Target, the ribosomal silencing factor RsfS from Verrucomicrobiota: MEPEELAKSCAQFASDKKAEGIVVLDMREISTFTDFFVICSGTSEPHLKAIAGEIESRLRVDHGVRPAAVDGFPASQWIVLDYMQVIVHVFHQERRDFYSLEDLWSDAPRLPLAL

Starting antibody Fv: VH: EVQLVQSGPELKKPGASVKVSCKASGYISTDENINWVRQAPGQGLEWMGWIDAETGSTTYADDFKGRFVFSLDTSVSTAYLQISSLKAEDTAVYYCERYSGDSNWGQGTLVTVSS VL: DIQVTQSPSSLSASVGDRVTITCITSTDILKYLNWYQQKPGKVPKLLISGASKLQPGVPSRFSGSGSGTDFTLTISSLQPEDVATYYCLQTYKSEKTFGQGTKVEIK

Structure prediction before any mutation:
């Protein structure tokens, strides 16, 4: 599965569970360890779990794709799904972490999304 | 080979309820979704929704929110569709589909709702 | 929601003819499109997943192509057993959408 297609799929699946502030950062010219970040927010611990769960379920059922690692927890108000070439960040909307990642990587181009 | 065997045809009056069963010949894998599809007489296929075999989480198409309820009993490898407050326009063949990249269909269950 | 427009709604062709069925979506769905066959009086059968992946046991005269918004199912040489209604299904959004179907008949 091509990394750009994987990143767009993750963004769409997050959108299907009403994730907010969905952004895809193109890391290909500024990082050696991943091609894309997918960043989004949820409003509660159950909402974070629903967003991450949808991404995992759809990629597993449709493509046989599983994350290499899953870090963070809904209780910590932050979840990371590591698909190697794409890293997904799902965090609680009240945390500064979301726009801090965008600020840290402000030079990364954003992929246009048709959500 | 997993086969899906659905319950037999139903004849109901408006306002009644019906529960269609869809039994898998083996167990239903956690890598699978059970989809429900409707086909009214002489009409095309209509996707109703699905249930995740791992979590029991459901997704319904907009037209099927409310009166239509999916459930799964893993102890007997059986998915269920319950329709309440039956209307004449609910007359159709109802299919279950097991999907995990592969696709297997039940034989369909005719539900007839007549005044 | 994603609109899925399938064309033609019906066609009639001779054995051996090349048959083309198209499916157009209102938004880019990458390659998240499946093709199904439903023979008269039978249950639907998945032919092609992911726009172009031929399912096991499906004859090689069936092929799928396209990405984005324009998708095509092709039967390279129509056979009598191919008389059926064909449906596309977009699977990109969580609310999946069937096309309205294409009825294929033999002249």

The site was mostly helical. One stretch of the target presented E5, K8, S9, Q12, F13 and D16, and another ran from E54 to H63, with loop residues such as M1 and R66 alongside. Antibody residues are marked VH or VL and numbered sequentially along each chain; unmarked residues belong to the target. All structures and binding effects were computed rather than measured, and may be mistaken.

## VH G101W and VL Y92M

VH G101, in CDR-H3, only grazed V61, while VL Y92, in CDR-L3, packed against Q12 and hydrogen-bonded to R58 through its backbone. With both replaced, predicted binding was unchanged. The tryptophan reached G64 and the methionine kept both tyrosine contacts, suggesting that neither contact required a ring. The starting design remained the parent sequence.

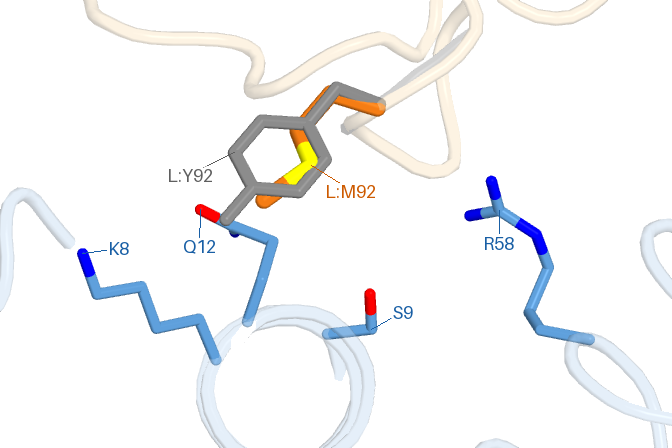
VL Y92M with target K8, S9, Q12 and R58; close-ups show the old side chain in gray, the new in orange and the target in blue. Dashes in these pictures mark polar contacts in a single prediction; the description keeps to bonds found in a majority of the models.

## VL T91E

VL T91, in CDR-L3, made a backbone hydrogen bond to R58. Glutamate here was predicted to impair binding severely, and the variant had no reliable pose. A longer, charged side chain may have fitted poorly near the acidic D62.

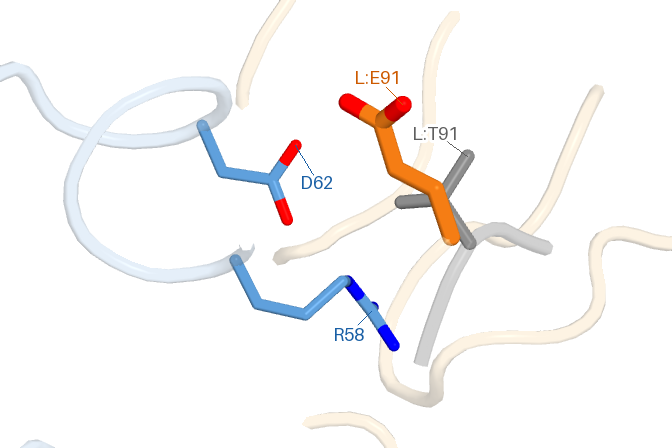
VL T91E, laid onto the parent's pose, with target R58 and D62.

## VH N33F

VH N33, in CDR-H1, rested against V61. Its replacement by phenylalanine was predicted to be harmless. The ring covered S57, R58 and V61, but VL K93 lost its packing with Q12, perhaps offsetting the gain. The substitution was not kept.

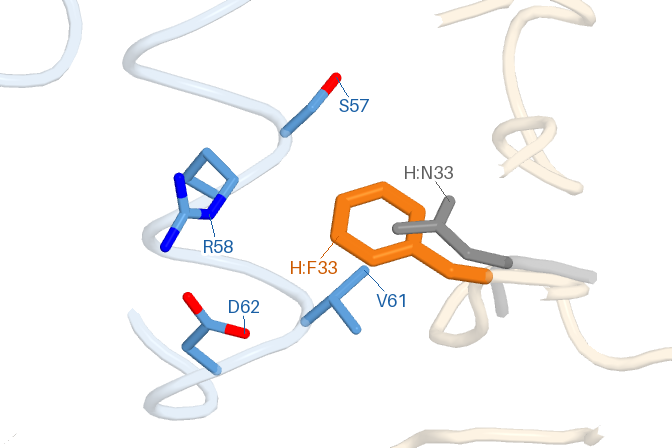
VH N33F with target S57, R58, V61 and D62.

## VH D52S

VH D52, in CDR-H2, hydrogen-bonded to S57. Serine left predicted binding about the same. It found no lasting partner, and VH contacts with R58, V61 and R66 disappeared, while VL L30 gained E5. The contacts did not explain this tolerance, and the parent sequence stood.

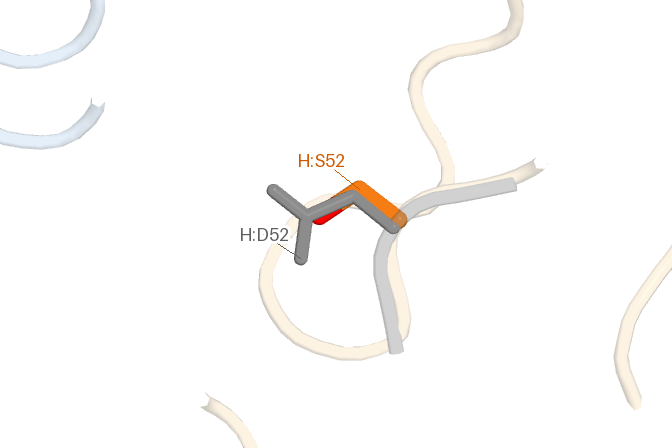
VH D52S, with the old binder laid onto the new pose and no target residue near enough to draw.

## VL Y32F

VL Y32, in CDR-L1, packed against S9, F13 and H63 and hydrogen-bonded to S9 and H63. Removing its hydroxyl was predicted to be very harmful. No dependable pose emerged, which suggested that this position needed to hydrogen-bond as well as fill space.

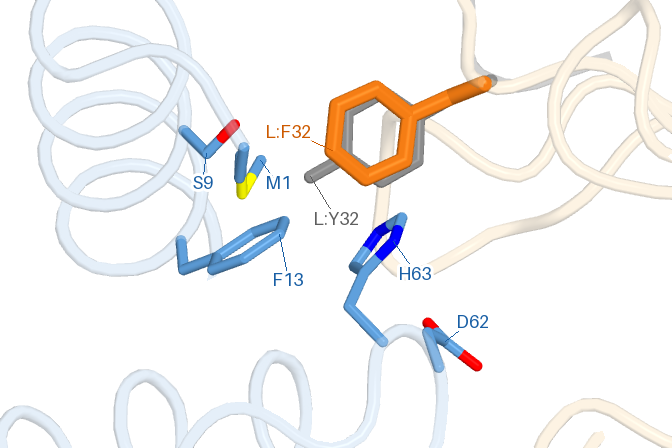
VL Y32F with target M1, S9, F13, D62 and H63.

## VH N33S

This variant put serine in place of VH N33, the neighbor of V61. The substitution was predicted to improve binding and entered the parent sequence. Serine itself hardly met V61, but VH W50 now packed there, and VL L30 reached E5. The gain was probably indirect, and since phenylalanine had been tolerated, simple crowding was an unlikely explanation.

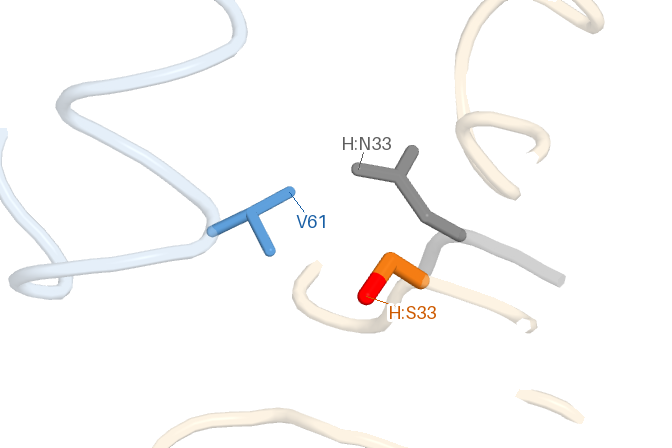
VH N33S with target V61.

## VH E54D and VH G101P

VH E54, in CDR-H2, packed against R60 and formed salt bridges with R60 and R66; VH G101 skimmed V61. Predicted binding was reduced when both were replaced. The shorter aspartate held R60 but lost R66, proline scarcely reached D62, and VL Y92 lost a hydrogen bond to the K8 backbone. Neither substitution could be singled out.

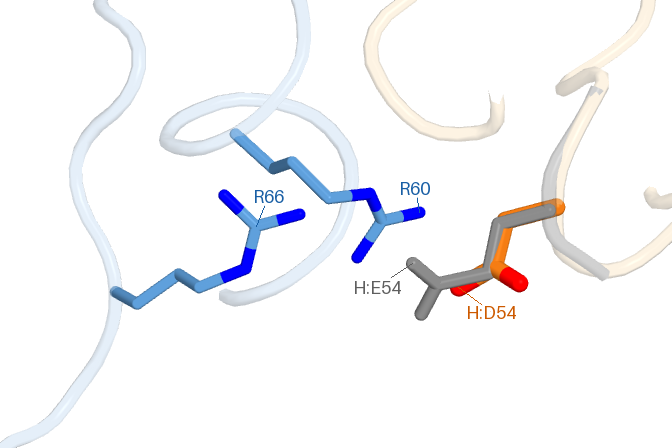
VH E54D with target R60 and R66.

## VH S33L and VL S94Y

VH S33 lay at the edge of V61, and VL S94, in CDR-L3, met D16 through packing and a backbone hydrogen bond. Enlarging both was predicted to impair binding greatly. Tyrosine kept the D16 contacts, and the leucine and VH Y99 packed against V61. However, VH W50 lost V61, VH T30 lost R60 and VL L30 lost E5. Added bulk at either position may have shifted the interface.

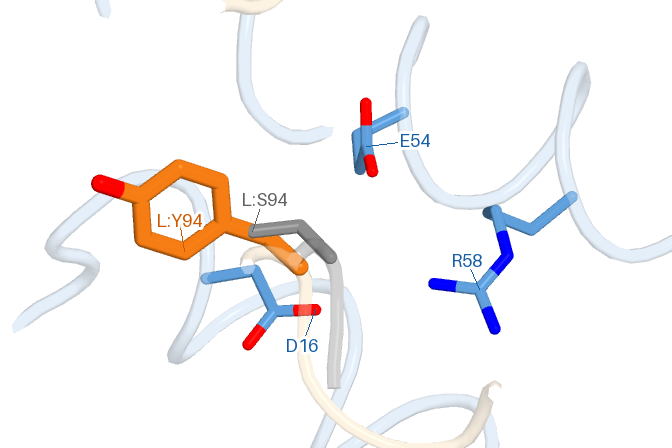
VL S94Y with target D16, E54 and R58.

## VL Y32R

Arginine replaced VL Y32, the ring that lay against S9, F13 and H63. Predicted binding was sharply reduced. Arginine preserved both hydrogen bonds and added a salt bridge to E5, but no longer packed against S9 or F13. Polar contacts from a flexible chain apparently could not stand in for a ring.

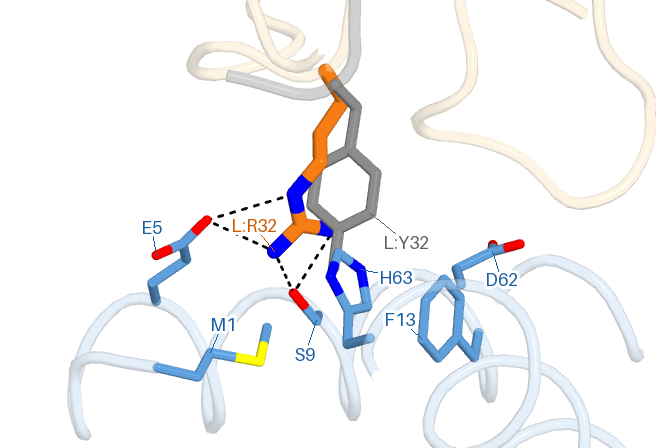
VL Y32R with target M1, E5, S9, F13, D62 and H63.

## VL Y32T

Threonine offered a hydroxyl on a much shorter side chain than VL Y32, whose own hydroxyl reached S9 and H63. It was predicted to be very harmful. Threonine only brushed H63, presumably lacking the reach, and a new salt bridge between VL K96 and D62 did not compensate.

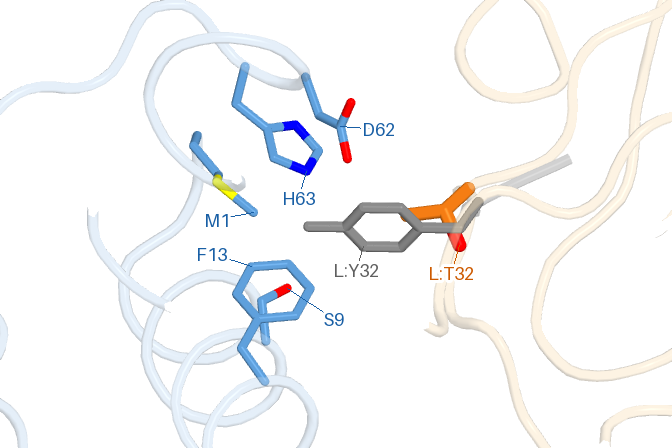
VL Y32T with target M1, S9, F13, D62 and H63.

## VL Y32S

Serine was smaller still as a replacement for VL Y32 beside S9, F13 and H63. This variant was predicted to impair binding, though less drastically. Serine made no consistent contact, and VL K96 again paired with D62. Why it fared better than threonine was unclear.

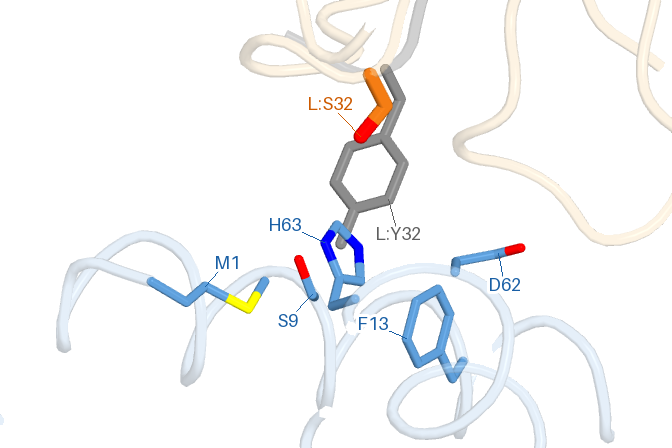
VL Y32S with target M1, S9, F13, D62 and H63.

## VH E54R

This substitution reversed the charge of VH E54, the partner of R60 and R66. Predicted binding was essentially unchanged, and the parent sequence was retained. Arginine still packed against R60 and, although close to two like charges, formed a salt bridge with E56. Mixed charges on this surface may have let either sign find a partner.

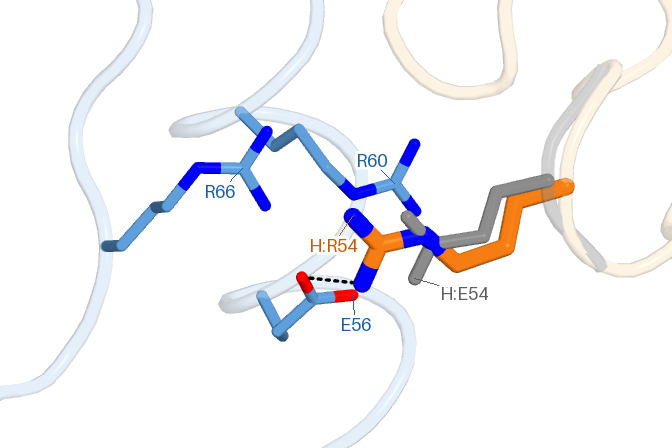
VH E54R with target E56, R60 and R66.

## VL Y32W

Tryptophan brought a larger ring system to the place of VL Y32, against S9, F13 and H63. It was predicted to be helpful and was carried forward. It gave up F13 and the hydrogen bond to H63, but packed against M1, E5 and H63 and still hydrogen-bonded to S9. Nearby, VL K31 gained a salt bridge to E5. Like tyrosine, tryptophan combines a broad aromatic face with a hydrogen-bond donor, probably the pairing this position required.

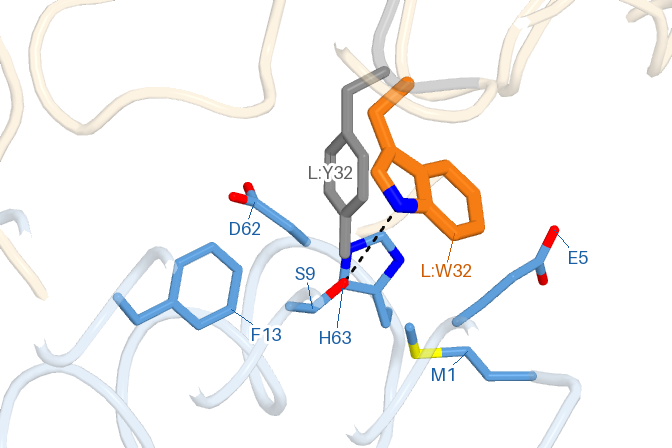
VL Y32W with target M1, E5, S9, F13, D62 and H63.

## VL L30I and VL Y92V

VL L30, in CDR-L1, packed against E5 and K8. VL Y92 touched S9 and Q12 and hydrogen-bonded to the K8 backbone and, through its own backbone, to R58. Together the substitutions were predicted to improve binding, and both joined the parent sequence. Isoleucine added S9 to its contacts, while valine kept only Q12 and R58. The two branched side chains may have fitted the helix more snugly, but their contributions could not be separated.

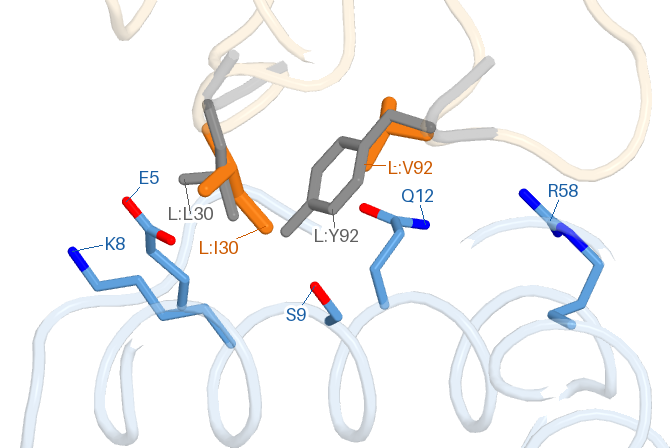
VL L30I and VL Y92V with target E5, K8, S9, Q12 and R58.

## VH Y99I and VL I30S

VH Y99, in CDR-H3, lay against D62, and VL I30 covered E5, K8 and S9. With both made smaller, predicted binding was greatly reduced and no credible pose was found. Lost packing at either position, or both, was a plausible cause.

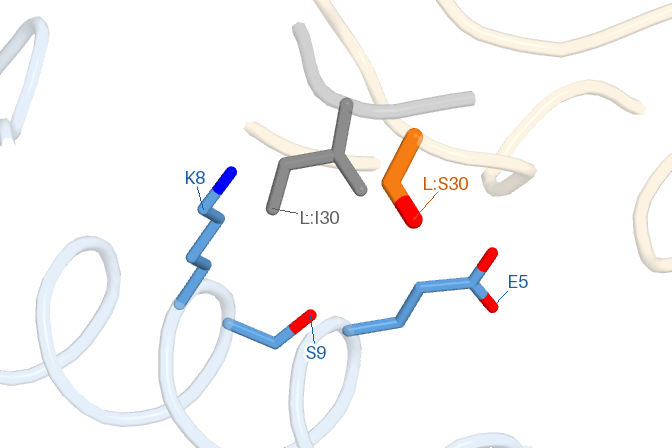
VL I30S with target E5, K8 and S9.

## What the predictions favored

The best design carried VH N33S with VL L30I, Y32W and Y92V. It had a confidently modelled interface and was predicted to bind far better than the start.

Its sequence: VH: EVQLVQSGPELKKPGASVKVSCKASGYISTDESINWVRQAPGQGLEWMGWIDAETGSTTYADDFKGRFVFSLDTSVSTAYLQISSLKAEDTAVYYCERYSGDSNWGQGTLVTVSS VL: DIQVTQSPSSLSASVGDRVTITCITSTDIIKWLNWYQQKPGKVPKLLISGASKLQPGVPSRFSGSGSGTDFTLTISSLQPEDVATYYCLQTVKSEKTFGQGTKVEIK

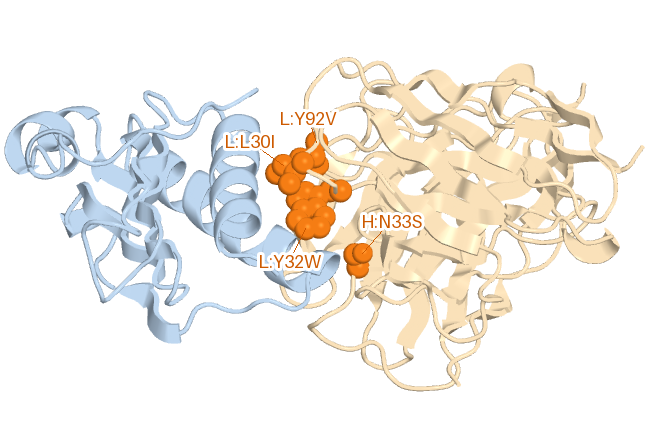
The final complex, with the target in pale blue, the binder in pale orange and side chains changed from the start as orange spheres.

Above all, the predictions favored an aromatic hydrogen-bond donor at VL 32, facing S9 and H63, with tryptophan preferred. Beside it they favored branched hydrophobic residues at VL 30 and VL 92, tested as a pair, against the helix from E5 to Q12. The CDR-L3 backbone held R58 and D16. In VH, serine was preferred at position 33, with VH W50 covering R58 and V61. Acidic VH residues met R60 and R66, although VH 52 and VH 54 each tolerated losing their negative charge.

The predictions argued against phenylalanine, arginine or small residues at VL 32, and against glutamate at VL 91. They also disfavored three pairs: VH E54D with G101P, VH S33L with VL S94Y, and VH Y99I with VL I30S. Extra salt bridges did not make up for lost aromatic packing.